# Reading a minibinder interface on leucine-responsive regulatory protein

A glutamate projects from a helix of the target, one turn from a methionine on one side and an arginine on the other. Together with a neighboring strand and the loop that follows it, this helix formed the binding site on leucine-responsive regulatory protein from Alphaproteobacteria. Every structure and outcome described here came from computational prediction, and none was measured at the bench.

Target sequence: MDEKDQLLLAALRRDARRPLVALARDIGLSRSATQDRLNRLLRSGAISGFTTVEPAGSTGRVAAHFLVTHAPGGSCAKLMPHLEKIPGIRRIHALAGPIDLVIFAEAADMAGIEAIRAAIDALPLISGLTTHMVLERHMG

Starting binder, 64 residues: SNIKYLKINFTPGNDKANLAQLQSQLEEFEAEFPEEEMSPKERKMQEYLLEYIAVMQKKVAAQQ

In silico complex, binder last:
């Protein structure tokens, strides 16, 4: 990934709908060269997708972070195939420190949050699971 | 803002204990933040606790 690719990604982080002609201006290339770069980033998986960002609670949706600690023998690698299948999980990060995973999830209501918690709770090799409801989103 | 995220510790596989924990957290929350003086964030915390308690009451009742 070169400097032009980084500029293109930065522009798209600010506005994923930014028109091609404006993106080309941003990175100092022709429209065709900019389109070729965008297509390559998508094909290679350097851009894995696009998504919407919605305010927590203002659209009738709820969100939570689940903080997980592994039991002996547990690992992120062992949990990931199961976690990837749980509807509503949006992000999973393995952490340094006393908490092993942080899982961000969204649902239509609190029953949906509890269903996700219960699905995580049912997985083996978890020694701790706490639920932190999101009250406000300031960035992200 | 110094308002803490709502933290809920759950006992794995024990819906009755989890319901009791939520009820206890609501009592502690309301003792700390009188309803007449709640900020919008604190009111949202209370709403989530009440909704979660309702969800867990239904789960526990369905296990009879």
């Amino acid at each position: 990934m070169d400097e032009k690719d980084q500029l293109l990604l930065a522009a798209l982080r600010r506005d994923a709908r930014r028109p091609l002609v404006a993106l080309a201006r941003d990175i100092g290339l022709s429209r065709s060269a900019t389109q070729d770069r965008l297509n390559r980033l998508l094909r290679s998986g350097a851009i894995s997708g696009f998504t919407t960002v919605e305010p927590a609670g203002s659209t009738g949706r709820v969100a939570a972070h689940f903080l997980v600690t592994h039991a002996p023998g547990g690992s992120c690698a062992k949990l990931m195939p199961h976690l990837e299948k749980i509807p509503g999980i949006r992000r999973i990060h393995a952490l340094a420190g006393p908490i092993d995973l942080v899982i961000f999830a969204e649902a239509a209501d609190m029953a949906g949050i509890e269903a996700i918690r219960a699905a995580i709770d049912a997985l083996p090799l978890i020694s701790g699971l706490t639920t932190h409801m999101v009250l406000e989103r300031h960035m992200g | 803002s110094n308002i803490k995220y709502l933290k809920i510790n759950f006992t794995p596989g024990n819906d009755k204990a989890n319901l009791a924990q939520l009820q206890s957290q609501l009592e502690e929350f309301e003792a700390e933040f009188p309803e007449e003086e709640m900020s919008p964030k604190e009111r949202k915390m209370q709403e989530y606790l009440l909704e979660y308690i309702a969800v867990m009451q239904k789960k526990v009742a369905a296990q009879q």

The glutamate is target E114, flanked by M110 and R117. The binder's N-terminal loop ran along the target strand at T130 to M133, while its second helix stretched from target L135 and E136 across M110 to E114. A script chose the substitutions, and each mutant was compared with its parent, the best design up to that point.

## 1. I8E/Y52L/M56Y/K59M

The modelled interface deteriorated with I8E/Y52L/M56Y/K59M. Binder L52 still touched target M110 and E114 but lacked the hydroxyl that had hydrogen-bonded to E114. Although Y56 supplied a new hydrogen bond to that glutamate, M59 gave up the salt bridge. The backbone hydrogen bond to target T131 also passed from binder position 8 to L6, suggesting that the loop had slid along the strand. The starting design remained the parent.

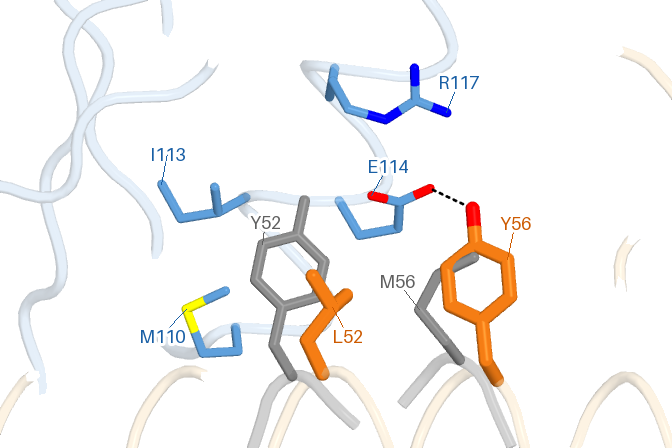
Y52L and M56Y near target M110, E114 and R117, with old side chains in gray, new ones in orange and target residues in blue. Each close-up shows one of several predicted models, with close polar atoms joined by dashes; the text counts only contacts that most of the models share.

## 2. I3V/F10L/M56Q

For I3V/F10L/M56Q, the predicted effect was strongly negative. Binder position 3 lost only a glancing touch on target L135, L10 lay against R117 as the phenylalanine had, and Q56 traded packing on E114 for a hydrogen bond. These modest changes do not explain so large a loss, and the mutant was dropped.

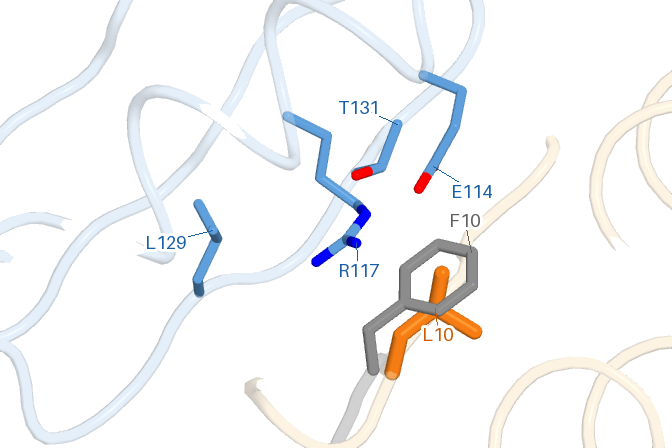
F10L with target E114, R117, L129 and T131.

## 3. K7S/M45I/Y52L/K59N

K7S/M45I/Y52L/K59N was predicted to weaken binding substantially. Binder S7 added a hydrogen bond to target H132, and I45 stayed on L135. However, L52 now reached only M110, and the short, neutral N59 made no lasting contact. Both polar links to target E114 were gone, a plausible cost for a carboxylate beside a binder helix. The parent was kept.

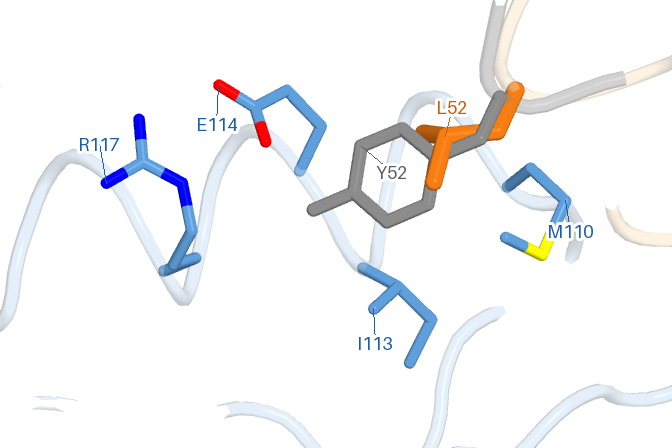
Y52L beside target M110, I113, E114 and R117.

## 4. K4R/L6M/E51D/K59R

K4R/L6M/E51D/K59R gave a predicted loss and was set aside. Binder R59 preserved the salt bridge to target E114, along with the proximity to the like-charged R117. R4 stayed off the target, and D51 settled against M110. M6 left target M133 and only brushed T131 and H132, while binder G13 and M56 lost their contacts with D121 and E114, respectively. A looser loop may have contributed.

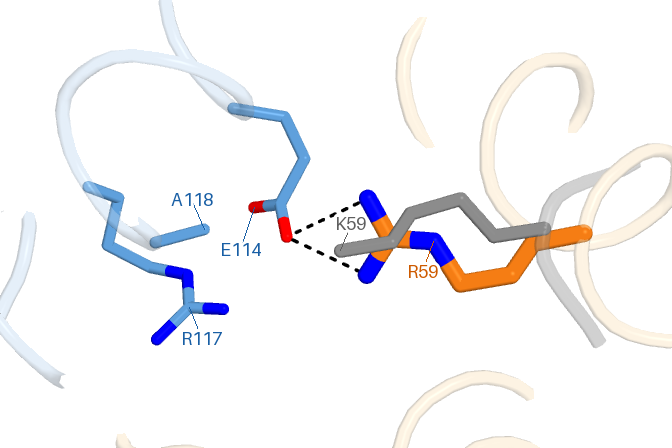
K59R with target E114, R117 and A118.

## 5. G13D/K41E/M56F/K59R

G13D/K41E/M56F/K59R was predicted to be deleterious, leaving the parent in place. Binder F56 and R59 maintained contact with target E114. Elsewhere, K41E removed the salt bridge to target E136, G13D removed a backbone hydrogen bond to D121, and binder L6 came off M133. Both new carboxylates replaced residues that had faced acidic target side chains, so repulsion is a reasonable suspect.

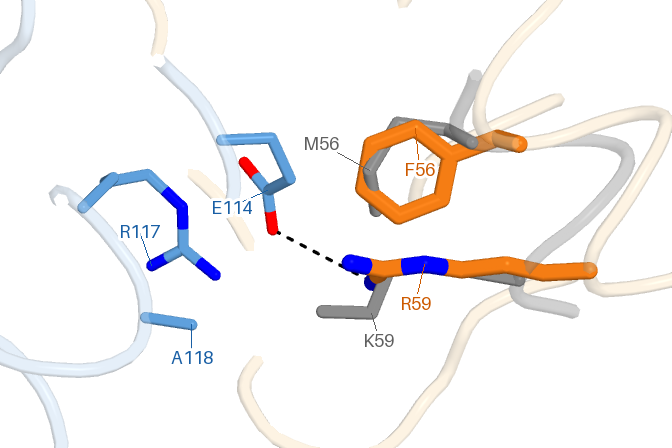
K59R and M56F near target E114, R117 and A118.

## 6. K4L/K7Q/Y52V/M56I

A large predicted loss followed K4L/K7Q/Y52V/M56I. The mutant could not be placed reliably on the target, so its contacts are unknown. In the parent, binder K4 was free, K7 lay on target H132, and Y52 and M56 met E114. Valine and isoleucine are β-branched, less suited to helices and unable to donate a side-chain hydrogen bond, which may have mattered. Nothing was retained.

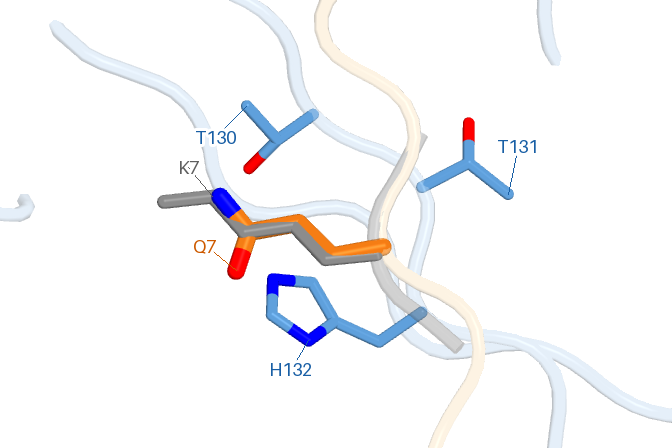
K7Q beside target T130, T131 and H132.

## 7. N18Q/K41G/E51W

With N18Q/K41G/E51W, the modelled interface deteriorated sharply, and no dependable binding arrangement emerged. In the unchanged parent, binder N18 and E51 only grazed target R117 and M110, respectively, while K41 paired with E136. Glycine removes that charge and tends to destabilize helices, and tryptophan might crowd M110, but neither explanation could be checked.

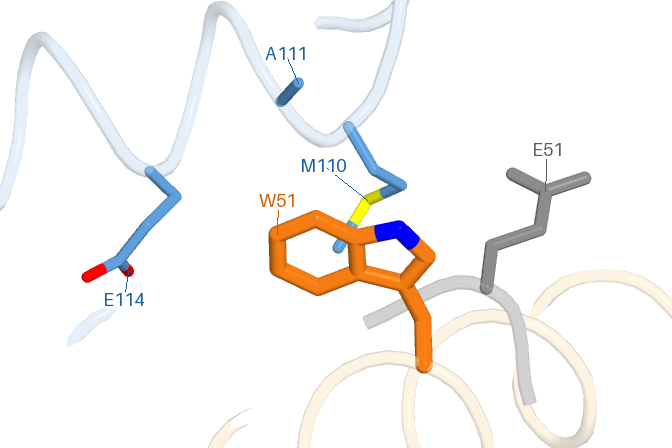
E51W near target M110, A111 and E114.

## 8. I8F/F33V/Y48F/V55I

The predicted effect of I8F/F33V/Y48F/V55I was negative, and the parent stood. Binder F8 kept the backbone hydrogen bond to target T131 and added packing on T131 and M133. F48 and I55 kept their predecessors' partners, although K59 no longer packed against target E114. The contacts explain little here. Shrinking binder F33, away from the interface, might have affected the binder's own fold.

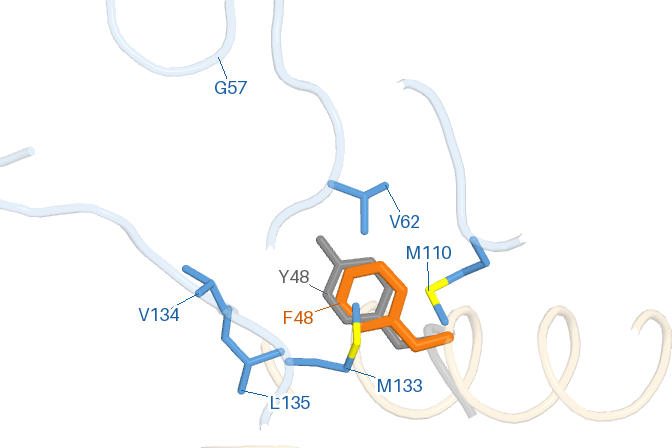
Y48F among target V62, M110, M133 and L135.

## 9. F10A/P12F/E51D

F10A/P12F/E51D was predicted to be neutral. Binder position 10 gave up its ring's packing on target R117, and the alanine made a backbone hydrogen bond with L129. Position 12 moved from target D121 to S127 and G128, while D51 still only skimmed M110. This part of the loop apparently had another, comparable way to lie on the target. The parent stayed.

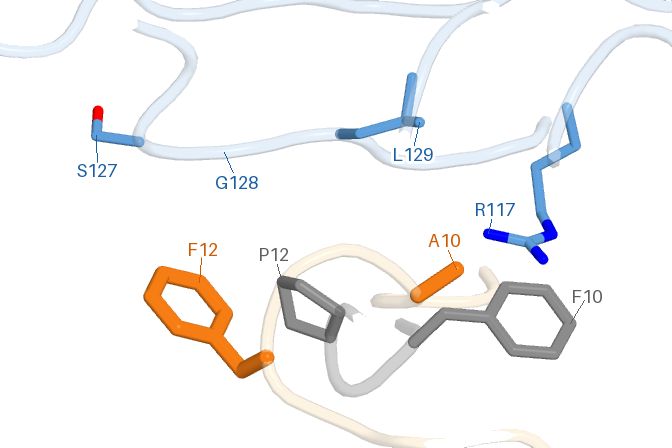
P12F and F10A near target R117, S127, G128 and L129, with the old binder laid onto the new pose.

## 10. I3L/K7R/E51Y

I3L/K7R/E51Y was predicted to be highly deleterious and yielded no trustworthy pose. Binder I3 had been at the fringe of target L135, K7 on H132 and E51 at the edge of M110. The first two substitutions were conservative, which casts some suspicion on the aromatic ring at 51, as in mutant 7. It was not tested alone, and all three were discarded.

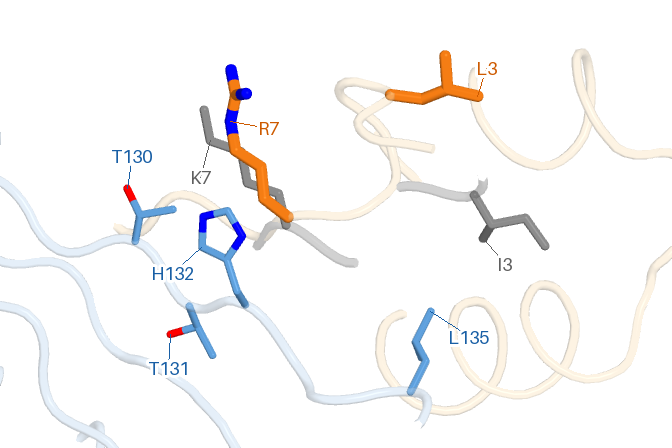
K7R and I3L with target T130, T131, H132 and L135.

## 11. K4R/L6F/V55A/M56F

K4R/L6F/V55A/M56F produced a steep predicted loss. Binder R4 remained free, and F6 and F56 stayed on target M133 and E114, respectively. Whereas V55 had spanned target M110, A111 and E114, the smaller alanine reached only A111. Binder K59 also lost its packing on E114, and G13 its hydrogen bond to D121. Thinner coverage of the target helix may account for some of this. The parent was kept.

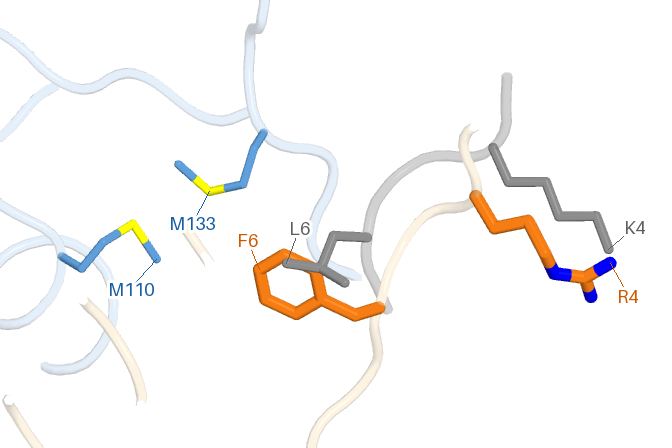
L6F and K4R near target M110 and M133, with the old binder laid onto the new pose.

## 12. P12K/K41F/M45I/M56K

P12K/K41F/M45I/M56K was predicted to weaken binding and went no further. Binder K12 hydrogen-bonded to the backbone of target D121, as G13 lost its own bond to that residue. F41 packed on L135 and E136 without a salt bridge, and I45 stayed on L135. K56 formed a salt bridge with target E114 but approached R117, while binder K59 lost its packing on E114. The nearby arginine may limit the value of extra positive charge.

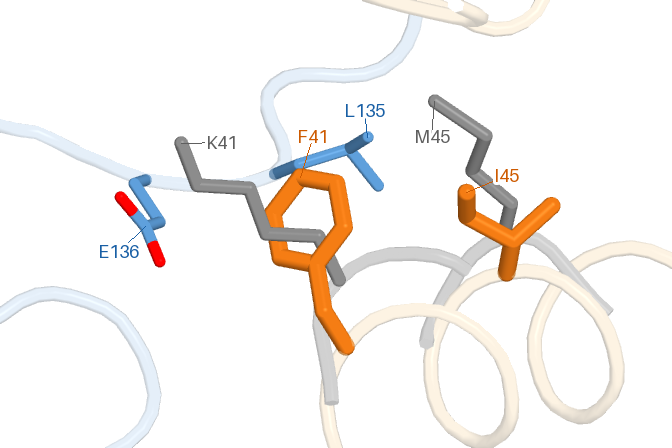
K41F and M45I beside target L135 and E136.

## 13. L6F/N9G/F10L/Y48R

L6F/N9G/F10L/Y48R left predicted binding essentially unchanged, so the parent remained. The loop shifted: binder F6 took over the backbone hydrogen bond to target T131, Y5 replaced K7 on H132, and I8 moved to R117. G9 left T130, and L10 moved to G128 and L129. Binder R48 lost target L135 but kept V62, M110 and M133, suggesting that an aromatic ring was not essential there.

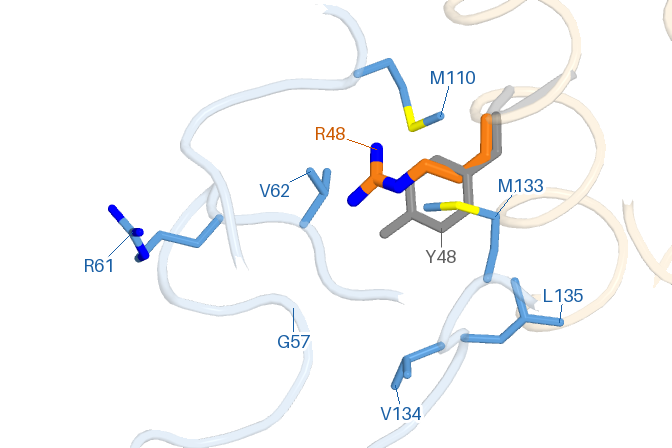
Y48R among target R61, V62, M110, M133 and L135.

## 14. I3V/F29L/Y48L/E51D

The modelled interface improved with I3V/F29L/Y48L/E51D, and this mutant became the parent. Binder L48 kept target M110 but relinquished V62, M133 and L135, while D51 packed on M110 where the glutamate had only grazed it. V3 and L29 made no steady target contact, and G13 lost its hydrogen bond to D121. The contacts alone do not explain the gain. Smaller side chains may have seated the helix better, though no single substitution can be credited.

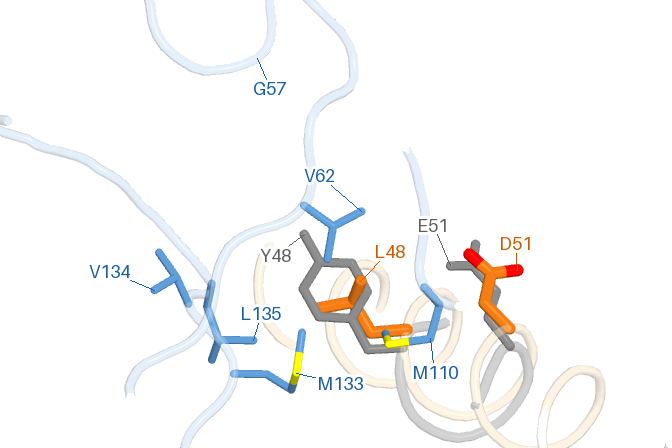
Y48L and E51D with target V62, M110, M133 and L135.

## 15. K7M/I8K/K44V/D51L

K7M/I8K/K44V/D51L had a severely negative predicted effect, with no credible placement on the target. In the parent, binder K7 lay on target H132, I8 paired with the T131 backbone, K44 rested on L135 and D51 on M110. A charge beside the backbone pairing or a short, branched residue at 44 could have interfered, but the cause is unresolved. Mutant 14 remained the parent.

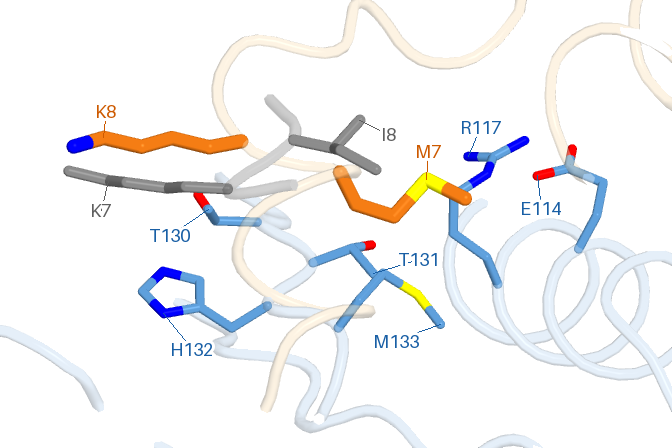
K7M and I8K near target T130, T131, H132 and M133, with the mutant laid onto the earlier design's pose.

## 16. F10Y/D51G/Y52H/K59Y

F10Y/D51G/Y52H/K59Y was predicted to weaken binding greatly, and its position on the target was uncertain. The substitutions altered the binder residue lying on target R117, put a glycine into the helix opposite M110, and replaced both polar partners of E114. That last feature recalls mutants 1 and 3, though its share of the loss is unknown. The parent was retained.

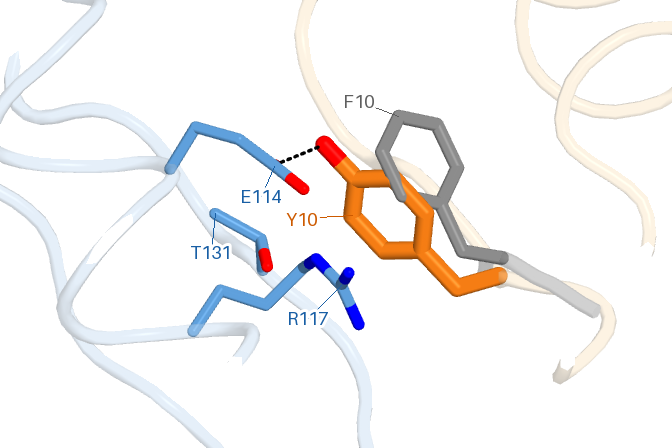
F10Y with target E114, R117 and T131.

## 17. K7Q/K44R/D51Q

K7Q/K44R/D51Q brought a predicted gain and became the parent. Each position kept its partner: binder Q7 lay on target H132, R44 on L135 and Q51 on M110. The contacts therefore offer no clear explanation. Glutamine favors helices more than aspartate and avoids placing a charge against methionine, which may have helped. The result also suggests that K7Q alone had not caused the loss in mutant 6.

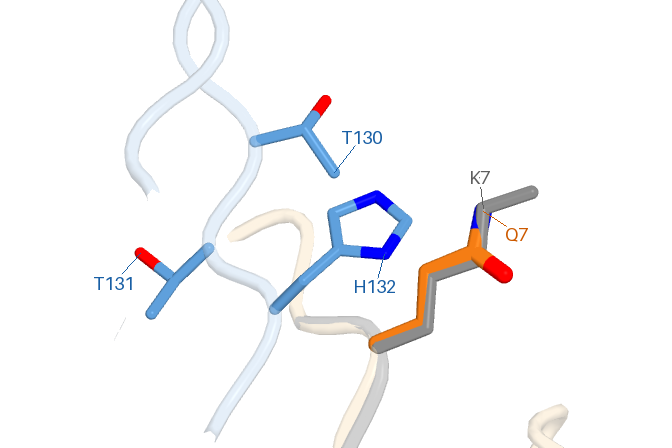
K7Q next to target T130, T131 and H132.

## 18. L6F/I8M/V55I

The modelled interface deteriorated markedly with L6F/I8M/V55I. In the parent, binder L6 both packed on target M133 and hydrogen-bonded to its backbone, and F6 did neither. M8 kept the T131 pairing and I55 its helix contacts, but binder N9 lost a hydrogen bond to T130 and P12 left D121. New contacts from G13 to target D121 and L48 to M133 apparently did not compensate. Since F6 was tolerated in mutant 13, its effect probably depends on the surrounding loop. The parent stood.

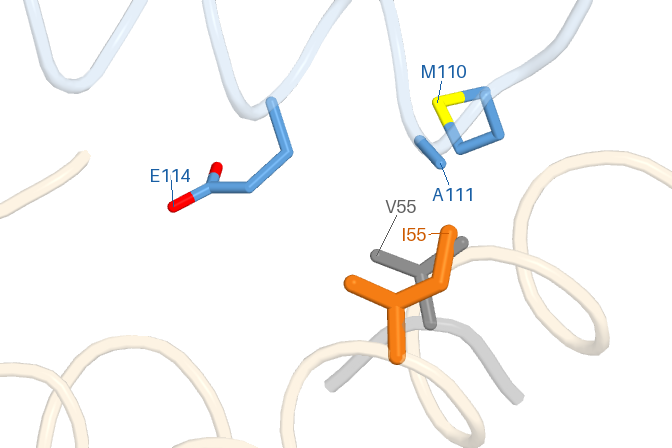
V55I against target M110, A111 and E114.

## What this target wants from a binder

Mutant 17 was the best design overall, with a confidently modelled interface and a predicted gain over the start. It carried I3V/K7Q/F29L/K44R/Y48L/E51Q.

Final binder: SNVKYLQINFTPGNDKANLAQLQSQLEELEAEFPEEEMSPKERRMQELLLQYIAVMQKKVAAQQ

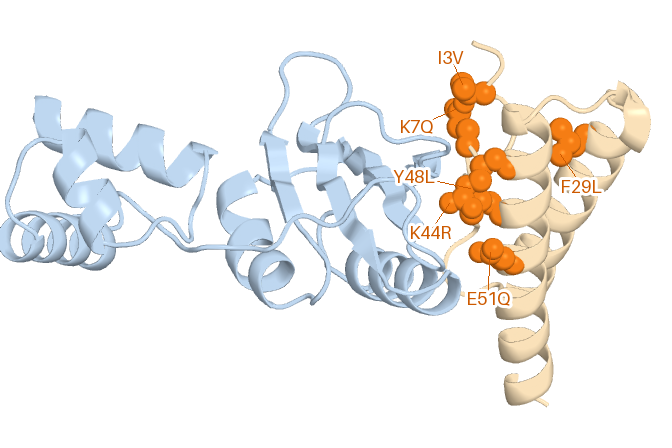
The final complex, with the target in pale blue, the binder in pale orange and side chains that differ from the start as orange spheres.

Because substitutions always came in groups, the preferences that follow are inferences. Along the target strand, the predictions favored an extended binder segment, with L6 and I8 making backbone hydrogen bonds to M133 and T131, Q7 lying on H132 and N9 bonding to T130. Every mutant that replaced I8 was a predicted loss. Binder F10 and P12 covered target R117 and D121, although other arrangements there were tolerated.

On the target helix, the predictions favored a hydrogen-bonding tyrosine at binder position 52 and a lysine at 59 to engage E114, with a compact valine at 55 and a flexible methionine at 56. No mutant that changed any of these matched its parent. Against target M110, they favored leucine at binder position 48 and a modest polar residue such as glutamine at 51. Long side chains at 41, 44 and 45 covered target L135, and the final design did without the salt bridge to E136.

The predictions argued against stripping E114 of its polar partners, putting an aromatic ring at binder position 51, introducing glycine into the second helix, or pointing acidic residues at target D121 and E136. They also gave no reason to add contacts for their own sake, since one of the gains came with a smaller footprint on the target.